# Redesigning a nanobody against a nucleotidyl transferase domain protein

The starting design is a nanobody that rests all three CDR loops on a largely helical surface of its target, a polymerase nucleotidyl transferase domain-containing protein from Verrucomicrobiota. All structures and outcomes here are computed, not measured.

Target sequence: MPIPALDEHGLLPAGVHDCTLEEVRLRFGRFQGSDVRGRLFARLAELLSELMRSELVASVVVDGSFVTAKPSPNDVDLLIVLKADHDWTADLGAFDYGLVSSTRMRRRFGFDVLVAEDGSRLYQRFVKFFSGNRENPTAAKGVLRIRL

Starting nanobody: QVQLQESGGGLVQAGGSLRLSCAASGHTFDIASMGWFRQAPGKEREFVGAITWSKGFPSYADSVKDRFTISRDNAKNTVYLEMNNLKPEDTAVYYCAARDGNFLFPEDPRLYDYWGQGTQVTVSS

Structure prediction before any mutation:
């Protein structure tokens, strides 16, 4: 399903909208008059390539001003959704830890990341958190999900 | 490289309120989340709640969910635990903790790299 049209406030309609990275590129990857979106998209694509190669990540939820009509977005907020069939309590080694480290992601890509297991209560709570509308707190907004 | 200092503990009557503070110093921009744990004599260290540093998303143990509030002030590098309707079973040493990775499994104390010395909270009946 393609990414839905933005609402009258420049936000995605409520819900988690499945999409591809190419759909994100076409809709949000470049706006007239600024290079900001192109640079953010390039970093996002690089990060997703790393996550895809790990084969430990089921999907990535994308939020923040990047997925709005804002001409020069401030941020890309990510939820890294881990495959549920992996024993994450046993696999906190430095290699896999680096893939889910908020501080490393901030340093390398400039992104704020959250992490949750697919199908978990923490996943549901984080999606609800991302769906909050700061400019209209009584209305939910939408987010994107890229399955890896 | 992160130091944590708790304050605000003390003696309070059941039903009362208390606010704990945890000031962080050192390499605080590396903090991903901060948590509160507590330990009563003869018991294991117990999760109370945690909060993500940059976005302020809180999580709470079920036993305290409707009575305790975690907040943060990033300008002061400080996390607060506001405790209301205190009960004698809340009596414990309260520890502040911080981690630099992520917020996965916030209730697991093994994932926190930095700990304060603790502050005593005593709730009399």
């Amino acid at each position: 399903m393609p990414i839905p049209a933005l609402d009258e406030h420049g936000l995605l309609p409520a819900g988690v909208h499945d999409c591809t990275l190419e759909e994100v590129r076409l809709r949000f990857g470049r706006f007239q008059g600024s290079d900001v979106r192109g640079r953010l998209f390039a970093r996002l694509a690089e990060l997703l390539s790393e996550l895809m190669r790990s084969e430990l990540v089921a999907s990535v939820v994308v939020d923040g001003s990047f997925v709005t009509a804002k001409p020069s977005p401030n941020d890309v907020d990510l939820l890294i959704v881990l495959k549920a069939d992996h024993d994450w309590t046993a696999d906190l080694g430095a290699f896999d830890y680096g893939l889910v480290s908020s501080t490393r992601m901030r340093r390398r890509f400039g992104f704020d990341v959250l992490v949750a297991e697919d199908g978990s209560r923490l996943y549901q709570r984080f999606v609800k958190f991302f769906s909050g509308n700061r400019e209209n707190p009584t209305a939910a907004k939408g987010v994107l999900r890229i399955r890896l | 490289q992160v130091q944590l200092q708790e304050s605000g503990g003390g003696l309070v009557q059941a039903g009362g309120s208390l606010r704990l503070s945890c000031a962080a110093s050192g390499h605080t921009f590396d903090i991903a989340s901060m948590g509160w744990f507590r330990q009563a004599p003869g018991k294991e260290r117990e999760f109370v709640g945690a909060i993500t540093w940059s976005k302020g998303f809180p999580s709470y143990a079920d036993s305290v969910k409707d009575r305790f509030t975690i907040s943060r002030d990033n300008a002061k590098n400080t996390v607060y635990l506001e405790m209301n309707n205190l009960k004698p079973e809340d009596t414990a040493v309260y520890y502040c903790a911080a981690r630099d990775g992520n917020f996965l499994f916030p209730e697991d104390p093994r994932l926190y790299d930095y700990w304060g010395q603790g502050t005593q909270v005593t709730v009399s009946s």

In CDR1, Phe29 and Asp30 meet target Arg106 and Arg107. In CDR2, Lys55 pairs with target Asp75 and Asp77, while Phe57 lies against target Arg125, Phe126 and Phe129. CDR3 covers a mostly nonpolar area including target Trp88, Leu92 and Val115. Each round alters the working design, meaning the best so far.

## 1. D30G+W53R+D108L

Binder Asp30 forms a salt bridge with target Arg107, while Trp53 and Asp108 make no lasting contact. Computed binding goes up, and all three changes carry forward.

Gly30 and Leu108 only graze the target, and Arg53 sits near the like-charged target Arg106. Binder Asp100 gains hydrogen bonds to target Ser102 and Thr103 as binder Gly101 loses its own. This rearrangement may explain the gain, but no single change can be credited.

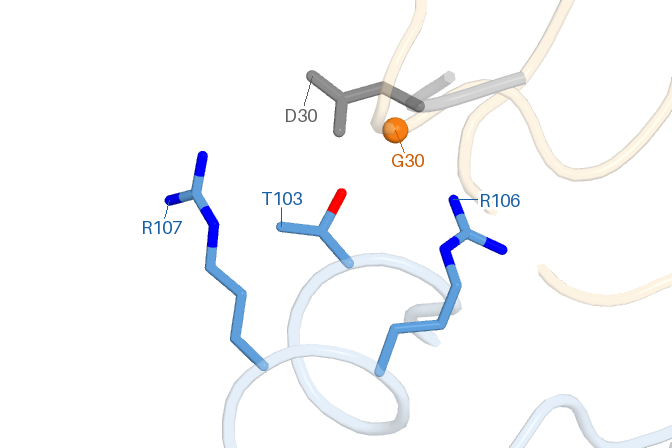
D30G, with the old side chain gray, the new residue orange, and target Thr103, Arg106 and Arg107 blue. Only one of the repeated predictions is pictured each time, with dashes for its possible hydrogen bonds; the description keeps to bonds found in a majority of the models.

## 2. S59N

Binder Ser59 lightly brushes target Arg125. The variant is predicted to bind more weakly and is dropped. It has no reliable pose, and so faint an original contact does not explain the loss.

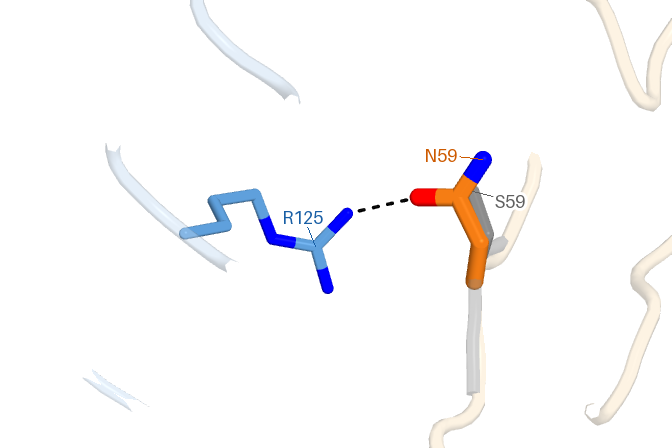
S59N beside target Arg125.

## 3. D100Y

Binder Asp100 hydrogen-bonds to target Tyr97, Ser101 and Thr103, and to the backbone of Ser102 and Thr103. Computed binding goes down sharply, so aspartate stays. The variant cannot be placed with confidence, but a bulky ring probably cannot replace a compact carboxylate accepting several hydrogen bonds.

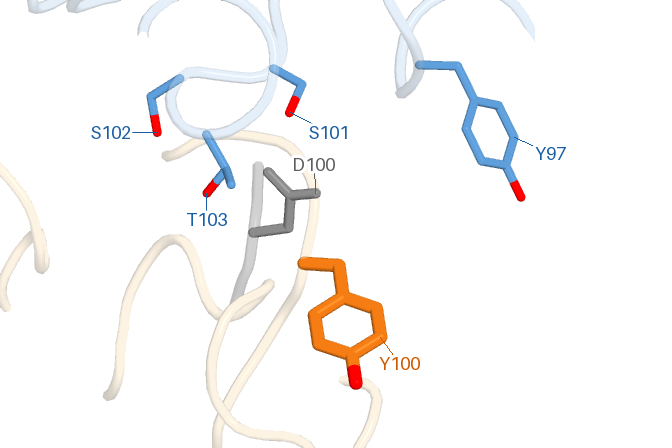
D100Y with target Tyr97, Ser101, Ser102 and Thr103.

## 4. G30R+R53Y+L108Y

Binder Gly30 skims target Ser102, Thr103 and Arg106; binder Arg53 is near that same arginine, and Leu108 grazes target Thr89. The combination is predicted to impair binding greatly and is discarded. No dependable pose emerges. An arginine near the target's arginines may be repelled, though the effects cannot be separated.

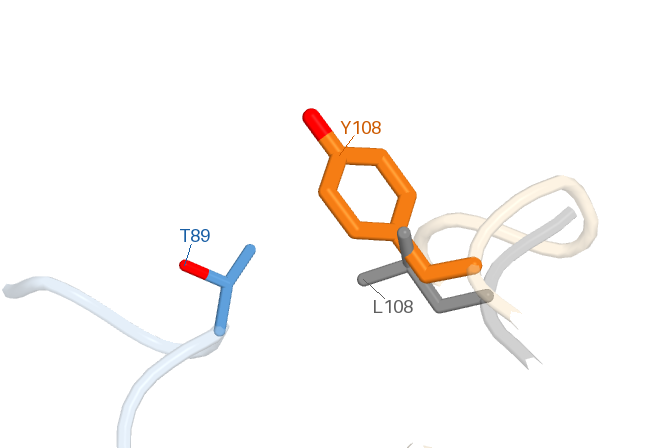
L108Y beside target Thr89.

## 5. D100K

Binder Asp100 holds its hydrogen bonds to target Tyr97 and Ser101 through Thr103. With lysine, computed binding goes down, and the working design stands. The pose is uncertain, but lysine's amine donates hydrogen bonds where the target's backbone likely needs an acceptor.

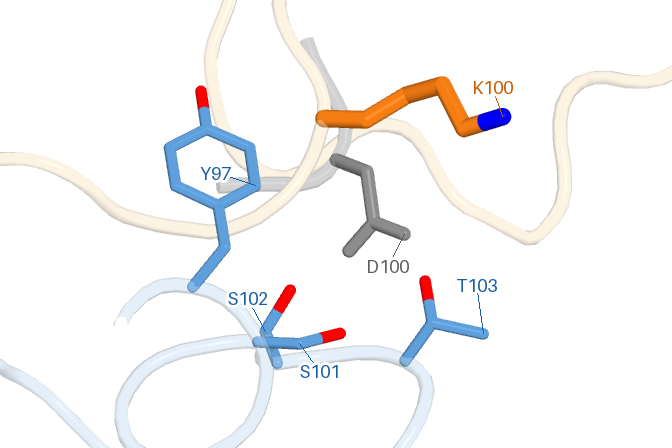
D100K with target Tyr97, Ser101, Ser102 and Thr103.

## 6. T52A

Binder Thr52 rests against target Leu114. The variant is predicted to bind far more weakly, so threonine remains. No trustworthy pose is available; alanine may be too small to reach the leucine or support the shape of CDR2.

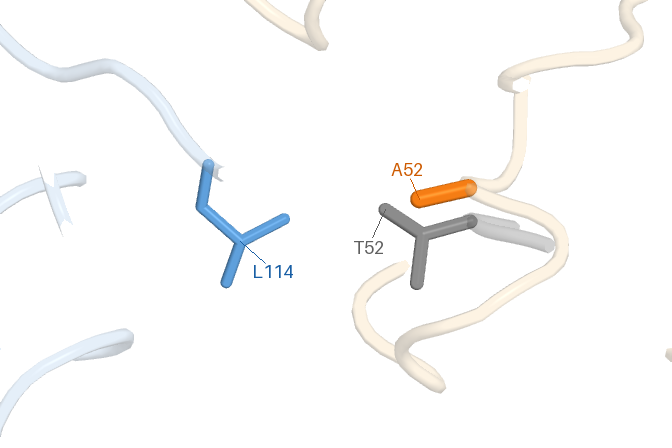
T52A beside target Leu114.

## 7. F29D+F57Q+R110Y

Binder Phe29 lies against target Thr103, Arg106 and Arg107, and binder Phe57 against target Arg125, Phe126 and Phe129. Binder Arg110 hydrogen-bonds to the backbone of target Thr89. Computed binding falls steeply, and none of the changes is kept. The pose is unresolved, and removing two aromatic contacts at once is a plausible cause.

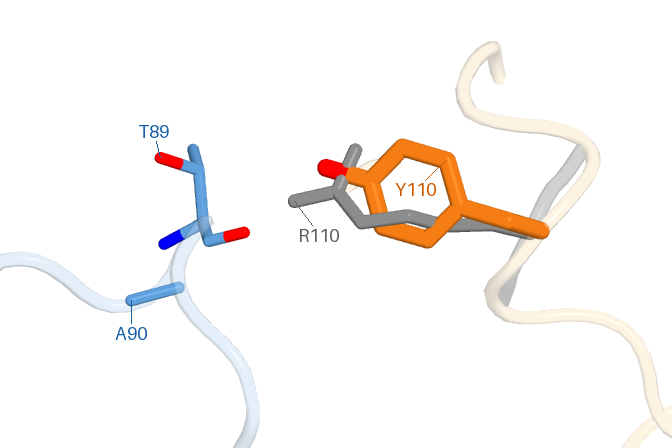
R110Y, laid onto the earlier design's pose, with target Thr89 and Ala90.

## 8. F29Y

Besides its ring contacts, binder Phe29 hydrogen-bonds through its backbone to target Arg106. Adding a hydroxyl is predicted to impair binding severely, so phenylalanine stays. Without a reliable pose the cause is uncertain, but the site may lack room or a partner for a polar tip.

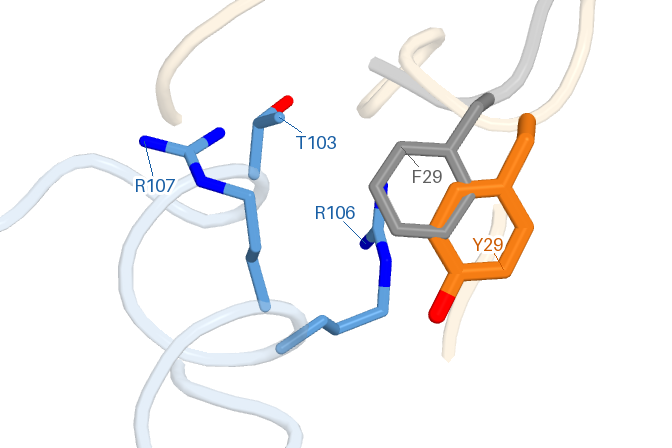
F29Y with target Thr103, Arg106 and Arg107.

## 9. F105Y

Binder Phe105 leans on target Trp88 and Thr89. The variant is predicted to bind more tightly and becomes the working design.

Tyr105 touches target Thr89 and Glu117 and hydrogen-bonds to the glutamate, while binder Arg110 gains a hydrogen bond to target Thr89. This partly polar patch may suit tyrosine better than a wholly nonpolar ring.

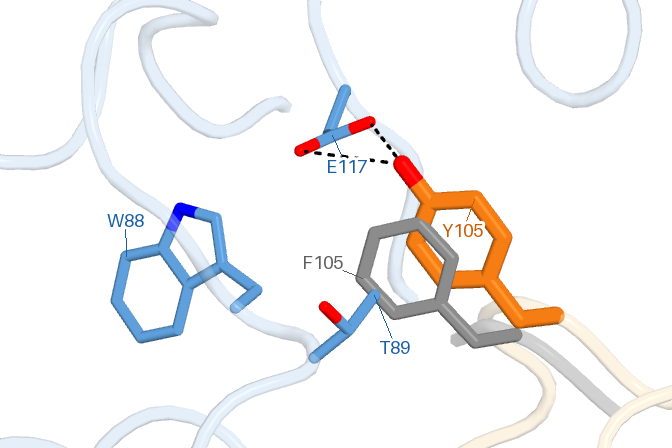
F105Y with target Trp88, Thr89 and Glu117.

## 10. F29Q+D100K+G101M

Binder Phe29 covers target Thr103, Arg106 and Arg107; binder Asp100 bonds to target Tyr97, Ser102 and Thr103; and binder Gly101 just reaches target Tyr97 and Val100. Computed binding goes down greatly, and the set is rejected.

Gln29 merely grazes target Thr103, Lys100 lies against target Tyr97 without the former hydrogen bonds, and Met101 meets target Val100. The new packing probably cannot repay the contacts lost.

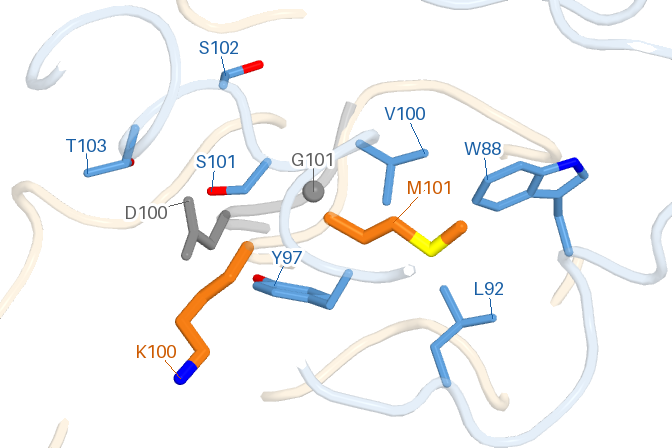
D100K+G101M with target Trp88, Leu92, Tyr97 and Val100 through Thr103.

## 11. G101T

Binder Gly101 makes only glancing contact with target Tyr97 and Val100. Threonine is predicted to improve binding greatly and joins the working design.

Thr101 nestles against target Val100 and Val115 and hydrogen-bonds to the Val100 backbone. Binder Asn102 shifts its hydrogen bonding to target Asp112 and the Val113 backbone. With a methyl and a hydroxyl, threonine likely fills a gap lined by both nonpolar side chains and polar backbone.

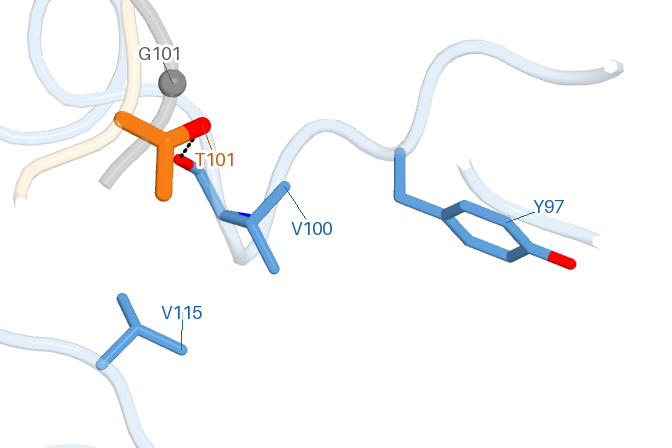
G101T with target Tyr97, Val100 and Val115.

## 12. G30D

Binder Gly30, which skims target Thr103, reverts to its starting identity. The variant is predicted to bind much more weakly, so glycine stays.

The salt bridge to target Arg107 returns. However, binder Arg53 loses the packing against target Arg106 and the salt bridge to target Asp112 that it makes in the working design, and binder Asp100 loses its bond to target Ser101. The restored ion pair seems to come at its neighbours' expense.

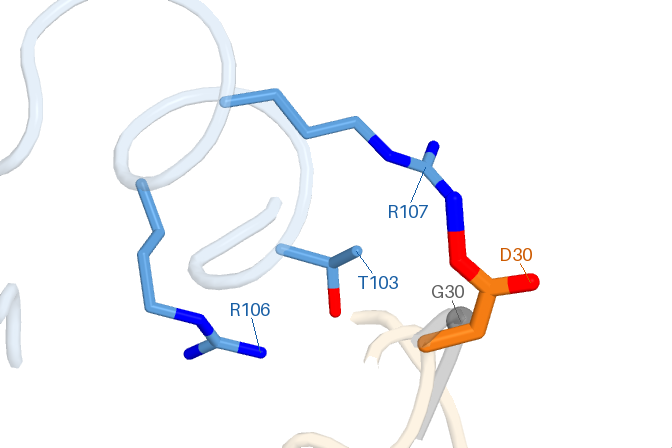
G30D with target Thr103, Arg106 and Arg107.

## 13. R53E+P58S+F103Y

Binder Arg53 touches target Arg106 and pairs with target Asp112. The backbone of binder Pro58 bonds to target Arg125, and binder Phe103 sits against target Leu122 and Phe126. Computed binding drops sharply, leaving the working design unchanged.

Glu53 pairs with target Arg106 and Ser58 keeps the backbone bond, but Tyr103 loses target Phe126. Binder Phe29 also comes away from target Thr103 and Arg106. Lost aromatic packing may outweigh the new charge pair, though no change is isolated.

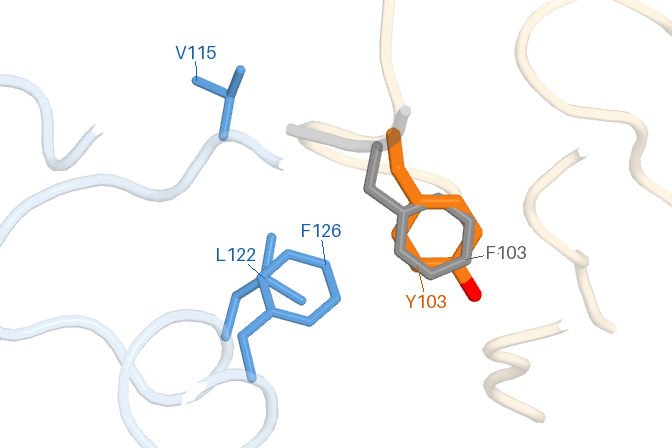
F103Y with target Val115, Leu122 and Phe126.

## 14. Y105G

Binder Tyr105 now contacts target Trp88 and Thr89 and hydrogen-bonds to target Glu117. Computed binding stays about level, and tyrosine is retained.

Gly105 makes no stable contact, while binder Phe29 and Asp100 gain contacts with target Thr103 and Tyr97, respectively. These may compensate; although tyrosine outperformed phenylalanine, its ring and hydroxyl appear dispensable in this design.

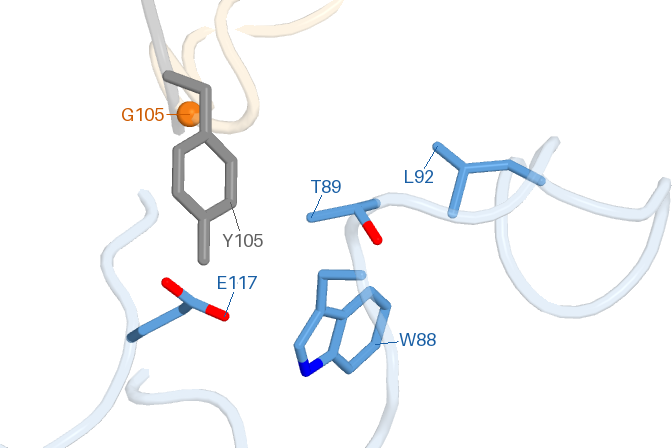
Y105G with target Trp88, Thr89, Leu92 and Glu117.

## 15. F29S

Binder Phe29 lies across target Thr103, Arg106 and Arg107. Serine is predicted to impair binding greatly and is not adopted.

Ser29 scarcely reaches target Thr103, and binder Arg53 and Asp100 also lose contacts. The phenyl ring probably both covers the arginines' nonpolar stems and steadies the nearby interface.

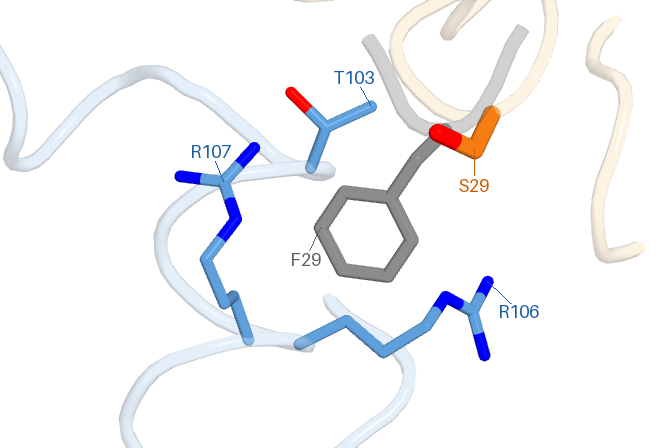
F29S with target Thr103, Arg106 and Arg107.

## 16. G30L+F103S+L111F

Binder Gly30 brushes target Thr103, binder Phe103 contacts target Leu122 and Phe126, and binder Leu111 meets target Leu92. The variant is predicted to bind far more weakly and is set aside.

Leu30 adds little. Ser103 bonds to the backbone of target Val115 but loses target Leu122, and Phe111 moves to target Thr89. Binder Phe29 loses target Thr103 and Arg106, perhaps displaced by its bulkier neighbour, though any of the changes could contribute.

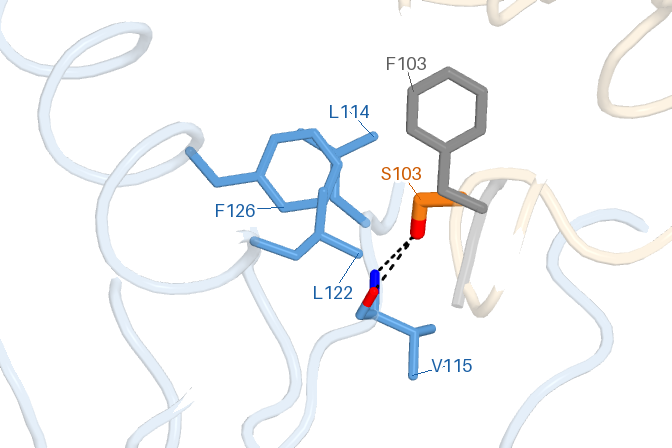
F103S with target Leu114, Val115, Leu122 and Phe126.

## 17. R110V

Binder Arg110 hydrogen-bonds to the backbone of target Thr89. Computed binding goes down, so arginine stays. Val110 makes no persistent contact, presumably because its side chain is short and cannot donate a hydrogen bond.

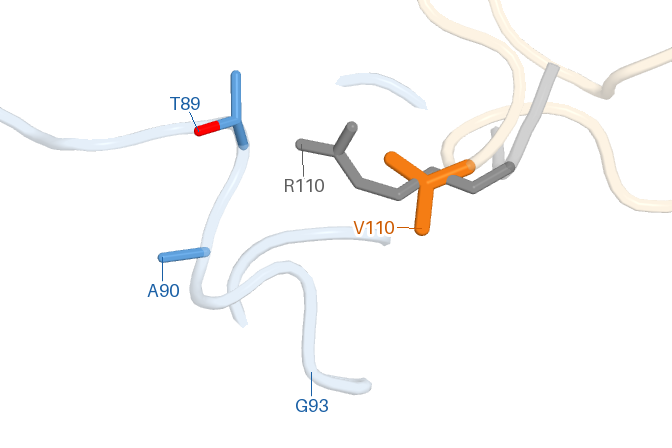
R110V with target Thr89, Ala90 and Gly93.

## The resulting design

The best design carries D30G+W53R+G101T+F105Y+D108L. It is predicted to bind far more tightly than the start, with a confidently modelled interface.

Final nanobody: QVQLQESGGGLVQAGGSLRLSCAASGHTFGIASMGWFRQAPGKEREFVGAITRSKGFPSYADSVKDRFTISRDNAKNTVYLEMNNLKPEDTAVYYCAARDTNFLYPELPRLYDYWGQGTQVTVSS

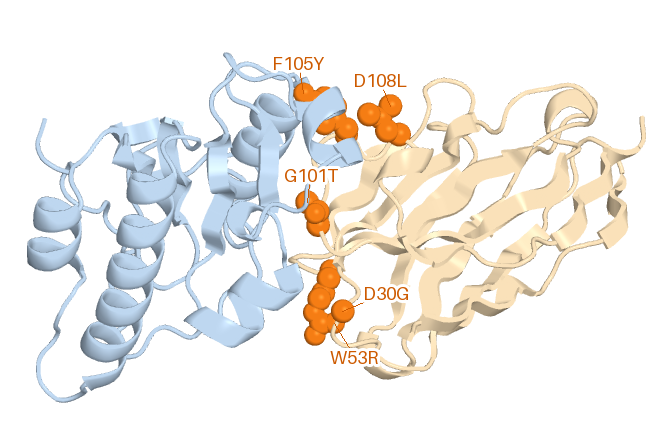
The whole complex, with the target pale blue, the binder pale orange, and side chains that differ from the start as orange spheres.

## What this target wants

In the binder, the predictions favor phenylalanine at 29 against the target's arginine-bearing helix, aspartate at 100 to hydrogen-bond with target Ser101 through Thr103, and threonine at 101 against target Val100 and Val115. They also favor keeping binder Gly30, Thr52, Ser59 and Arg110. Binder position 105 is more forgiving: tyrosine beats phenylalanine, yet glycine does about as well as tyrosine.

Binder Lys55 supplies a positive charge for target Asp75 and Asp77, and binder Phe57, Phe103 and Leu104 supply nonpolar packing, although none was changed alone.

The predictions disfavor polar replacements at binder position 29, tyrosine or lysine at 100, and new salt bridges that come at the cost of the surrounding contacts.